Interviewer: What is the target, and where does the binder sit?

Designer: It is mitochondrial rRNA methyltransferase 2 from Agaricomycetes, possibly a single domain. A nanobody sits on a site made mostly of loops, with contributions from strands and a helical stretch. All structures and binding effects here are computed, and none has been tested experimentally.

Interviewer: The target sequence is: MPLCPSFPLRAPKSPSSSSWLSRQSRDPYVKQRLMYRSRSAFKLLELDAKYGGFLGKRDVRAVVDLGAAPGGWSQVSAGKLGLPNEPEEDAVADEGSGSALPHSQPKRTGRGKDRLVVAVDLLRMNPIPGVKILQGDMLAPQTSVRIKNLLTRPGNPEGKADVVLSDMAANMTGNRIADSENSLDICRAVFAFTKDHLRSAESVGRRRGGVLVLKHFAHPLMTEFRKEYLDPSFADVAYVKPDSSRSESNEGYWVCMGWKGLNPKPEHSES

The starting nanobody is: DVQLVESGGGLVQPGGSLRLSCAASESISSSSAMAWYRQGPGEQRELVAVISRLFLTRYADSVKGRFTISRDNAKNMVYLLMSNLRPEDTAVYYCNRLNGGPWGQGTQVTVSS

Predicted structure:
């Protein structure tokens, strides 16, 4: 008979330590080695490492994290983008020197000033340094407008994201049919968001530019969704089950790179 | 303004179940997420569960696995099925749009032996 010679000392079992939203205020940084708010952060780190460091590319300036709470993927993204912005001495070397006002426009300078992570969830999230947080239904029209407004900046007049992340999954109810349909509806809605907001590979100028990372559960309907919507829309689509996922979980990810821009581009305001 | 009327509360023993209902005076099928909140004696109102228009759900950690939020857009109804109730679930429960107001009267849930 295996014996536990002592009870585990105070693993947080109280609502305060498991309650991500109401208890995370005033503590935006956990210990250095356990700084991520969620184990799912390691899944994104794994995906990024396996697929060419897509978050760390120099041309990646805007990341949208859909279904972000408690914020692990947003923390990873902010880190890869060098956010929060460094003090003046770190930002000076990478100024956008091609601007019309070469030395009087500090906003066009510095690496972090042009970079943004937008985190969206139904739940309120504690602040994450360098991340813009929205509470709302991320697939609602008014939320989509709010996201586009945050993304629309002098260096990004079309309000496009370079990477769209979704770690959203249907709640498992035990009804396999309903769970599959709900998961598919989420994937369809994220893809619709992607059509409106993801920067194309052509606009980036790189074959694998414009990246969608999309969580799903394995199912034949998901295979059909990939073939009908993802495969024709991206240069590369890879299925990944991260090593950090439980082996018995049906969860998987598609890493979709090289958005082809099948939707008409929004009309630009004249610049 | 959407008026929201909560019902279905009551006195239950620990381990019991209740189903709360929220009737909306106007359509809730548009782009609004709907939520249940609760407020215990002397406490701040806290989010318990939320459901998007596409039925994505989120729960407070204290109720995960015990509570289920659902919505019926055709009937303009939002529900909270509460199972395995505990004394700490004792509160007035309110329904609202996410980040909405004003608040209704709520429905009292009391869990005691």
């Amino acid at each position: 008979m295996p014996l536990c010679p002592s009870f585990p000392l105070r693993a947080p079992k109280s609502p305060s330590s498991s309650s991500w939203l109401s208890r995370q205020s005033r503590d935006p940084y956990v210990k250095q080695r356990l700084m991520y708010r969620s184990r799912s952060a390691f899944k994104l780190l794994e995906l990024d490492a396996k697929y060419g460091g897509f978050l760390g590319k120099r041309d990646v300036r805007a990341v949208v994290d859909l279904g972000a709470a408690p914020g692990g993927w947003s923390q990873v993204s902010a880190g890869k983008l060098g956010l929060p912005n460094e003090p003046e001495e770190d930002a000076v070397a990478d100024e956008g020197s091609g601007s019309a006002l070469p030395h009087s426009q500090p906003k066009r300078t510095g690496r972090g000033k042009d970079r943004l992570v937008v985190a969206v969830d139904l739940l309120r999230m504690n602040p994450i340094p360098g991340v813009k947080i929205l509470q709302g239904d991320m697939l609602a029209p008014q939320t989509s407008v709010r996201i586009k407004n945050l993304l629309t900046r002098p260096g990004n007049p079309e309000g496009k994201a370079d990477v769209v992340l979704s770690d959203m999954a249907a709640n498992m109810t035990g009804n396999r049919i309903a769970d599959s349909e709900n998961s598919l509806d989420i994937c369809r809605a994220v893809f619709a968001f992607t059509k409106d907001h993801l920067r194309s590979a052509e606009s980036v100028g790189r074959r694998r530019g414009g990246v969608l990372v999309l969580k799903h559960f394995a199912h034949p309907l998901m295979t059909e969704f990939r073939k009908e919507y993802l495969d024709p829309s991206f240069a590369d689509v890879a299925y990944v089950k991260p090593d950090s996922s439980r082996s018995e979980s049906n969860e998987g990810y598609w890493v979709c790179m090289g958005w082809k821009g099948l939707n008409p581009k929004p009309e630009h305001s004249e610049s | 303004d959407v008026q929201l009327v909560e019902s279905g509360g009551g006195l239950v023993q620990p381990g019991g179940s209740l189903r709360l209902s929220c009737a909306a005076s106007e359509s809730i099928s548009s782009s609004s997420a709907m939520a249940w909140y609760r407020q215990g004696p002397g406490e701040q109102r806290e989010l318990v569960a939320v459901i998007s228009r596409l039925f994505l759900t989120r729960y407070a950690d204290s109720v995960k696995g015990r509570f289920t939020i659902s919505r019926d857009n055709a009937k303009n109804m939002v529900y909270l099925l509460m199972s395995n109730l505990r004394p700490e679930d004792t509160a007035v429960y309110y329904c609202n749009r996410l980040n909405g107001g004003p608040w209704g009267q709520g429905t009292q849930v009391t869990v005691s032996s």

Numbering sequentially along each chain, rather than by an antibody scheme, what touches what?

Designer: CDR2 dominates. Binder Val50, Ser52 and Arg58 gather around target Leu122, joined by Leu98 from CDR3. Each mutant is compared with the parent, the best design so far.

Interviewer: What does p.Arg53Lys do?

Designer: It ranks worse. In CDR2, Arg53 hydrogen-bonds to target Leu139's backbone and, through its own backbone, to target Asp137. Lysine keeps the charge but may lack the geometry; the mutant has no reliable pose to confirm that.

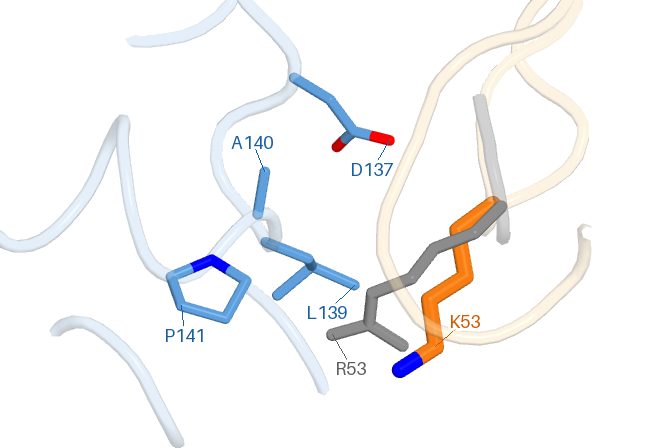
Binder p.Arg53Lys near target Asp137 and Leu139, with the old side chain gray, the new orange and target residues blue. Throughout, dashed lines are the polar contacts of just the one model drawn; a bond that most other predictions lack is treated as absent in the text.

Interviewer: And p.Leu56Phe + p.Thr57Ala?

Designer: Predicted affinity is far lower. Binder Leu56 lies against hydrophobic target Met168 and Ile186, while Thr57 hydrogen-bonds to target Asn171. Added bulk or the missing hydroxyl could be responsible, but the new contacts are uncertain.

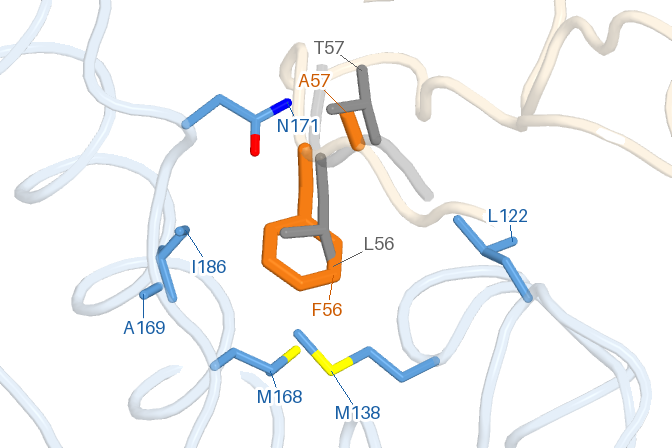
Binder p.Leu56Phe + p.Thr57Ala near target Met168, Asn171 and Ile186.

Interviewer: What about p.Leu56Val + p.Thr57Ser?

Designer: This is expected to be a much weaker binder. Trimming both side chains may loosen those same contacts, even though serine keeps a hydroxyl. No dependable placement emerges.

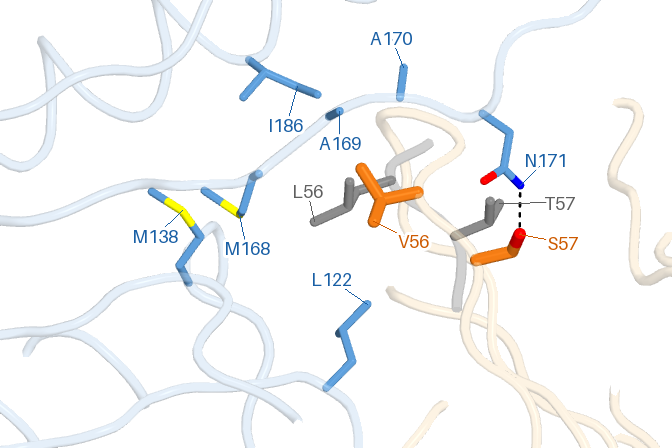
Binder p.Leu56Val + p.Thr57Ser near target Met168, Asn171 and Ile186.

Interviewer: How does p.Thr57Lys + p.Leu98Asp fare?

Designer: It ranks far worse, with its pose unresolved. Binder Leu98 rests against target Leu122, Gln135 and Gly136, where burying a charge is plausibly costly. Lysine could also disrupt the bond to target Asn171.

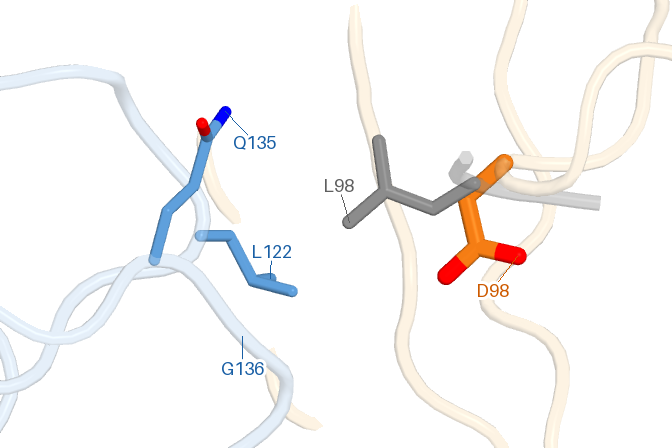
Binder p.Leu98Asp near target Leu122, Gln135 and Gly136.

Interviewer: And p.Tyr59Phe + p.Leu98Thr?

Designer: The pair is expected to reduce affinity sharply. Binder Tyr59 has no persistent target contact in the parent, so suspicion falls on exchanging Leu98 for something smaller and more polar. Neither change is isolated, however, and the pose is unreliable.

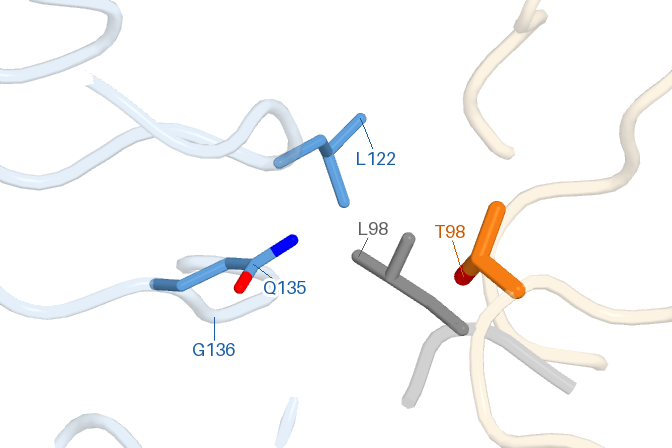
Binder p.Leu98Thr near target Leu122, Gln135 and Gly136.

Interviewer: What happens with p.Ser31Asp + p.Arg58Tyr?

Designer: Predicted affinity is much lower. Binder Arg58 forms a salt bridge with target Asp121 and lies along Leu122 and Leu123, whereas CDR1's Ser31 has no steady partner. Tyrosine cannot supply that charge, a plausible cause, although the mutant's contacts are unresolved.

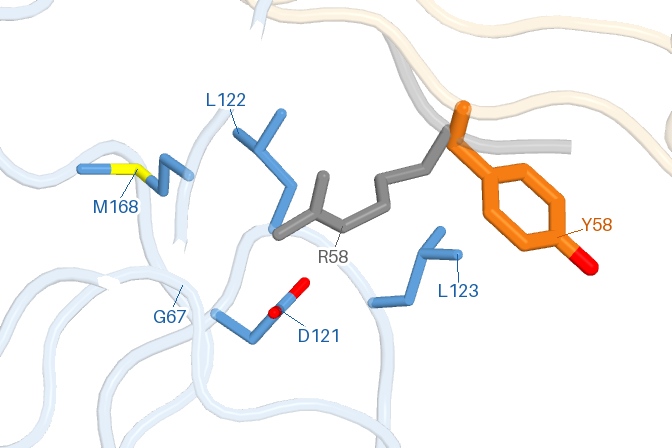
Binder p.Arg58Tyr near target Asp121, Leu122 and Leu123.

Interviewer: And p.Leu54Phe + p.Leu56Phe?

Designer: It ranks far worse. Binder Leu54 meets target Leu139, and binder Leu56 meets Met168 and Ile186. Two rigid rings may crowd this patch, though there is no trustworthy pose to inspect.

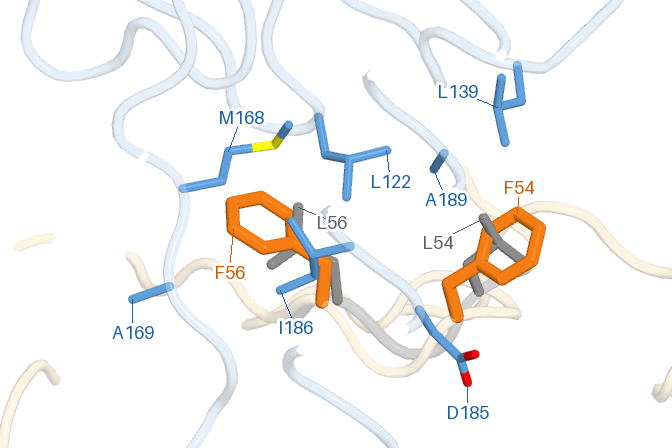
Binder p.Leu54Phe + p.Leu56Phe near target Leu139, Met168 and Ile186.

Interviewer: What about p.Leu54Val + p.Phe55Lys?

Designer: This is expected to be a stronger binder, and it becomes the parent. Val54 retains target Leu139 and adds Asp185 and Ile186. Lys55 grazes target Asn182, whereas Phe55 has no lasting contact. The compact valine may let the loop settle closer, but either substitution could contribute.

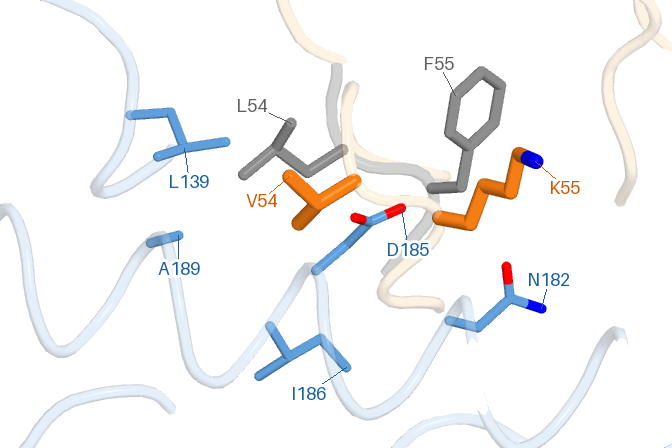
Binder p.Leu54Val + p.Phe55Lys near target Leu139, Asn182, Asp185 and Ile186.

Interviewer: How does p.Ala33Ser + p.Ser52Leu compare?

Designer: It ranks far worse. In the parent, CDR1's Ala33 sits against target Asp137, and binder Ser52 brushes Leu122 and Asp137. Leucine may be too bulky there, or serine may disturb the fit; the mutant cannot be placed reliably.

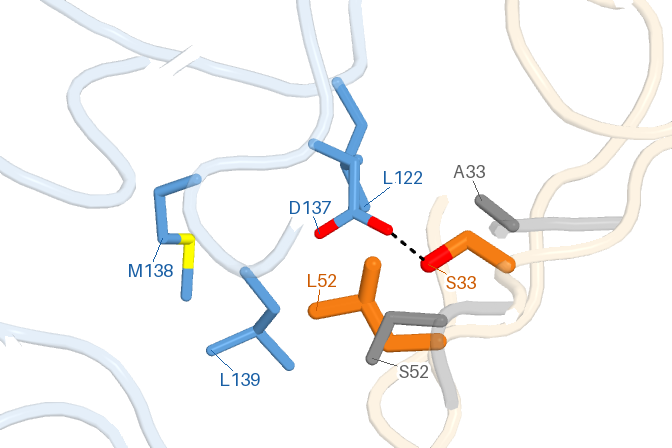
Binder p.Ala33Ser + p.Ser52Leu near target Leu122 and Asp137.

Interviewer: And p.Thr57Ala alone?

Designer: Predicted affinity is essentially unchanged, so the parent keeps threonine. Both residues only skim target Asn171, suggesting that the hydroxyl matters little in this background. Binder Arg58 gains a hydrogen bond to target Ala69's backbone, without evident benefit.

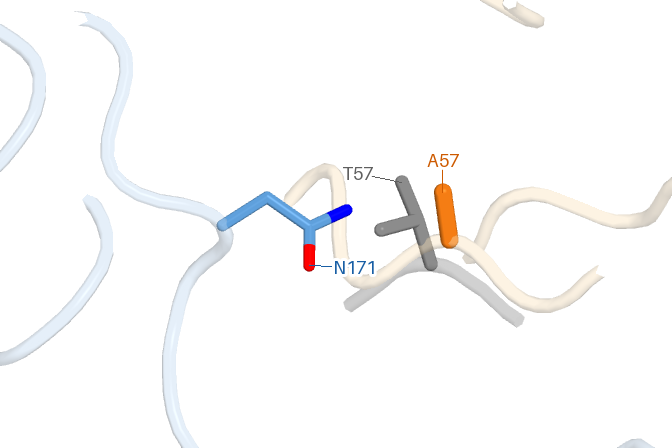
Binder p.Thr57Ala near target Asn171.

Interviewer: What does p.Thr57Gln + p.Arg58Ile do?

Designer: It is expected to reduce affinity greatly. Isoleucine can reproduce neither Arg58's salt bridge to target Asp121 nor its hydrogen bond to target Gly67's backbone. That probably matters more than altering the lightly engaged Thr57, though the new arrangement is uncertain.

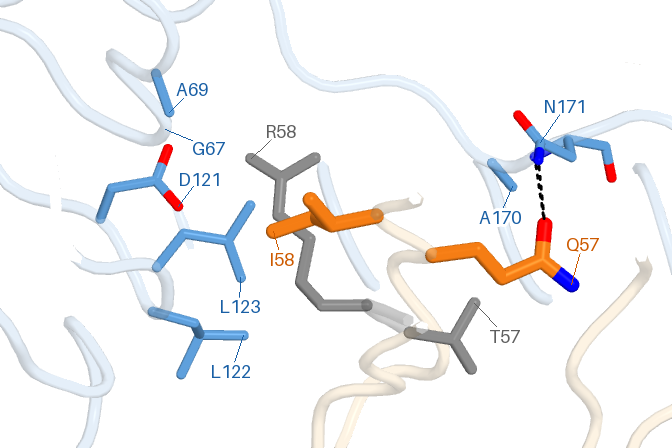
Binder p.Thr57Gln + p.Arg58Ile near target Gly67, Asp121 and Asn171.

Interviewer: And p.Leu56Phe alone?

Designer: It ranks better and is carried forward. The ring keeps target Leu122 and Met168 and trades Ile186 for Met138; flexible methionines often accommodate aromatics well. Hydrogen bonds also appear from binder Arg53's backbone to target Asp137, and from binder Arg58 to target Ala69's backbone. The earlier Phe56 mutants have another parent and accompanying substitutions, so the benefit apparently depends on context, perhaps on a small residue at binder position 54.

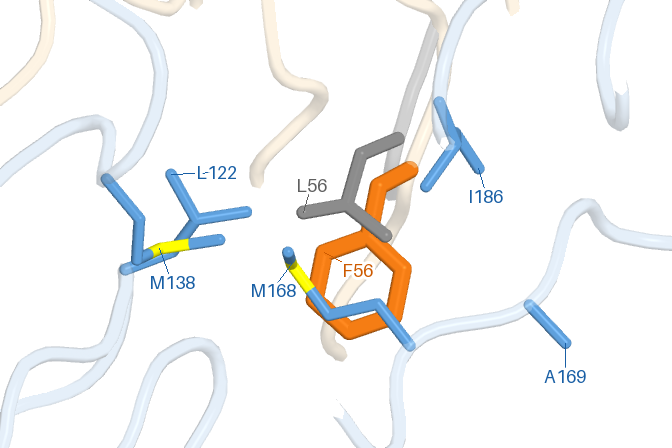
Binder p.Leu56Phe near target Leu122, Met138 and Met168.

Interviewer: What about p.Ser52Asn + p.Arg53Ser?

Designer: Predicted affinity is higher, making this the parent. Asn52 preserves the contact with target Leu122 while touching and hydrogen-bonding to Asp137. Ser53 gives up arginine's hydrogen bonds and only brushes target Leu139. Since lysine alone at 53 ranks worse, the new amide may be compensating, but the two substitutions are not separated.

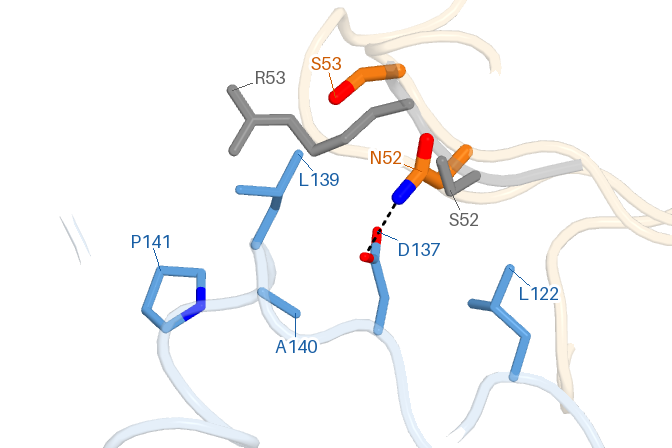
Binder p.Ser52Asn + p.Arg53Ser near target Leu122, Asp137 and Leu139.

Interviewer: And p.Ser31Ala + p.Phe56His?

Designer: This is expected to be a much weaker binder. In this parent, Phe56 contacts target Leu122, Met168 and Ile186. Histidine retains only Met168 and adds a hydrogen bond to target Ala169's backbone, probably a poor exchange for hydrophobic coverage. Binder Ala31 also loses serine's faint contact with target Asp137.

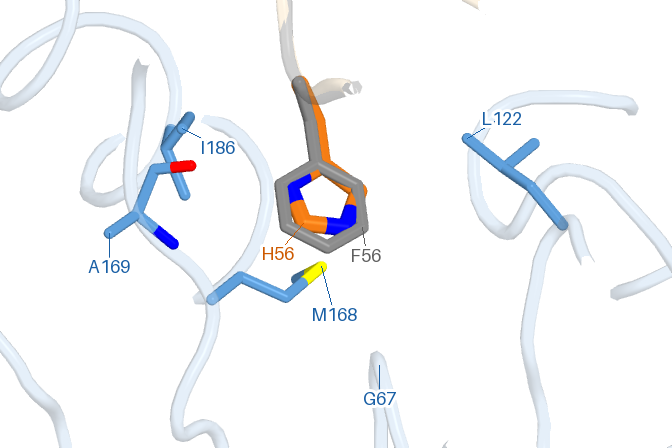
Binder p.Phe56His near target Leu122, Met168, Ala169 and Ile186.

Interviewer: Which design is best overall?

Designer: The one carrying p.Ser52Asn + p.Arg53Ser + p.Leu54Val + p.Phe55Lys + p.Leu56Phe. It ranks far better than the start, with a confidently predicted interface.

Its sequence is: DVQLVESGGGLVQPGGSLRLSCAASESISSSSAMAWYRQGPGEQRELVAVINSVKFTRYADSVKGRFTISRDNAKNMVYLLMSNLRPEDTAVYYCNRLNGGPWGQGTQVTVSS

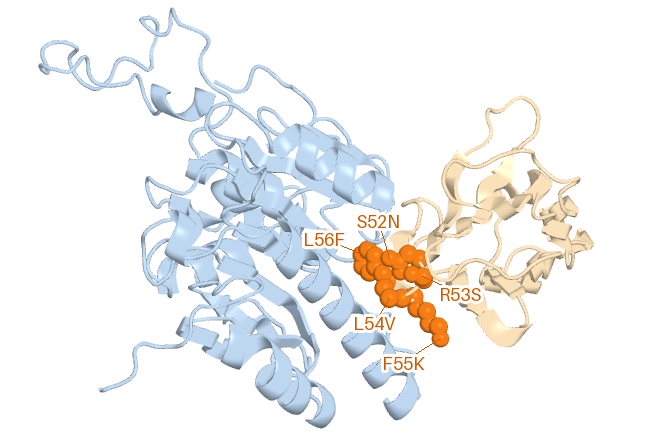
The final complex, with the target pale blue, the binder pale orange and side chains that differ from the start as orange spheres.

Interviewer: What does this target want from a binder?

Designer: The predictions favor hydrophobic cover for target Leu122 from binder Val50, Phe56 and Leu98, with Phe56 also reaching target Met168 and Ile186. Alongside it, they favor compact Val54 against target Leu139 and Ile186, accompanied by binder Lys55. The main polar anchors are binder Arg58, pairing with target Asp121 and nearby backbone, and binder Asn52, which arrives with Ser53 and bonds to target Asp137. Binder Thr57 and Tyr59 hydrogen-bond to target Asn171, although alanine at 57 is tolerated in an earlier parent.

Judging mostly from paired substitutions, the predictions argue against removing Arg58, putting polar residues at binder positions 56 or 98, placing leucine at 52, or using aromatic rings at both 54 and 56.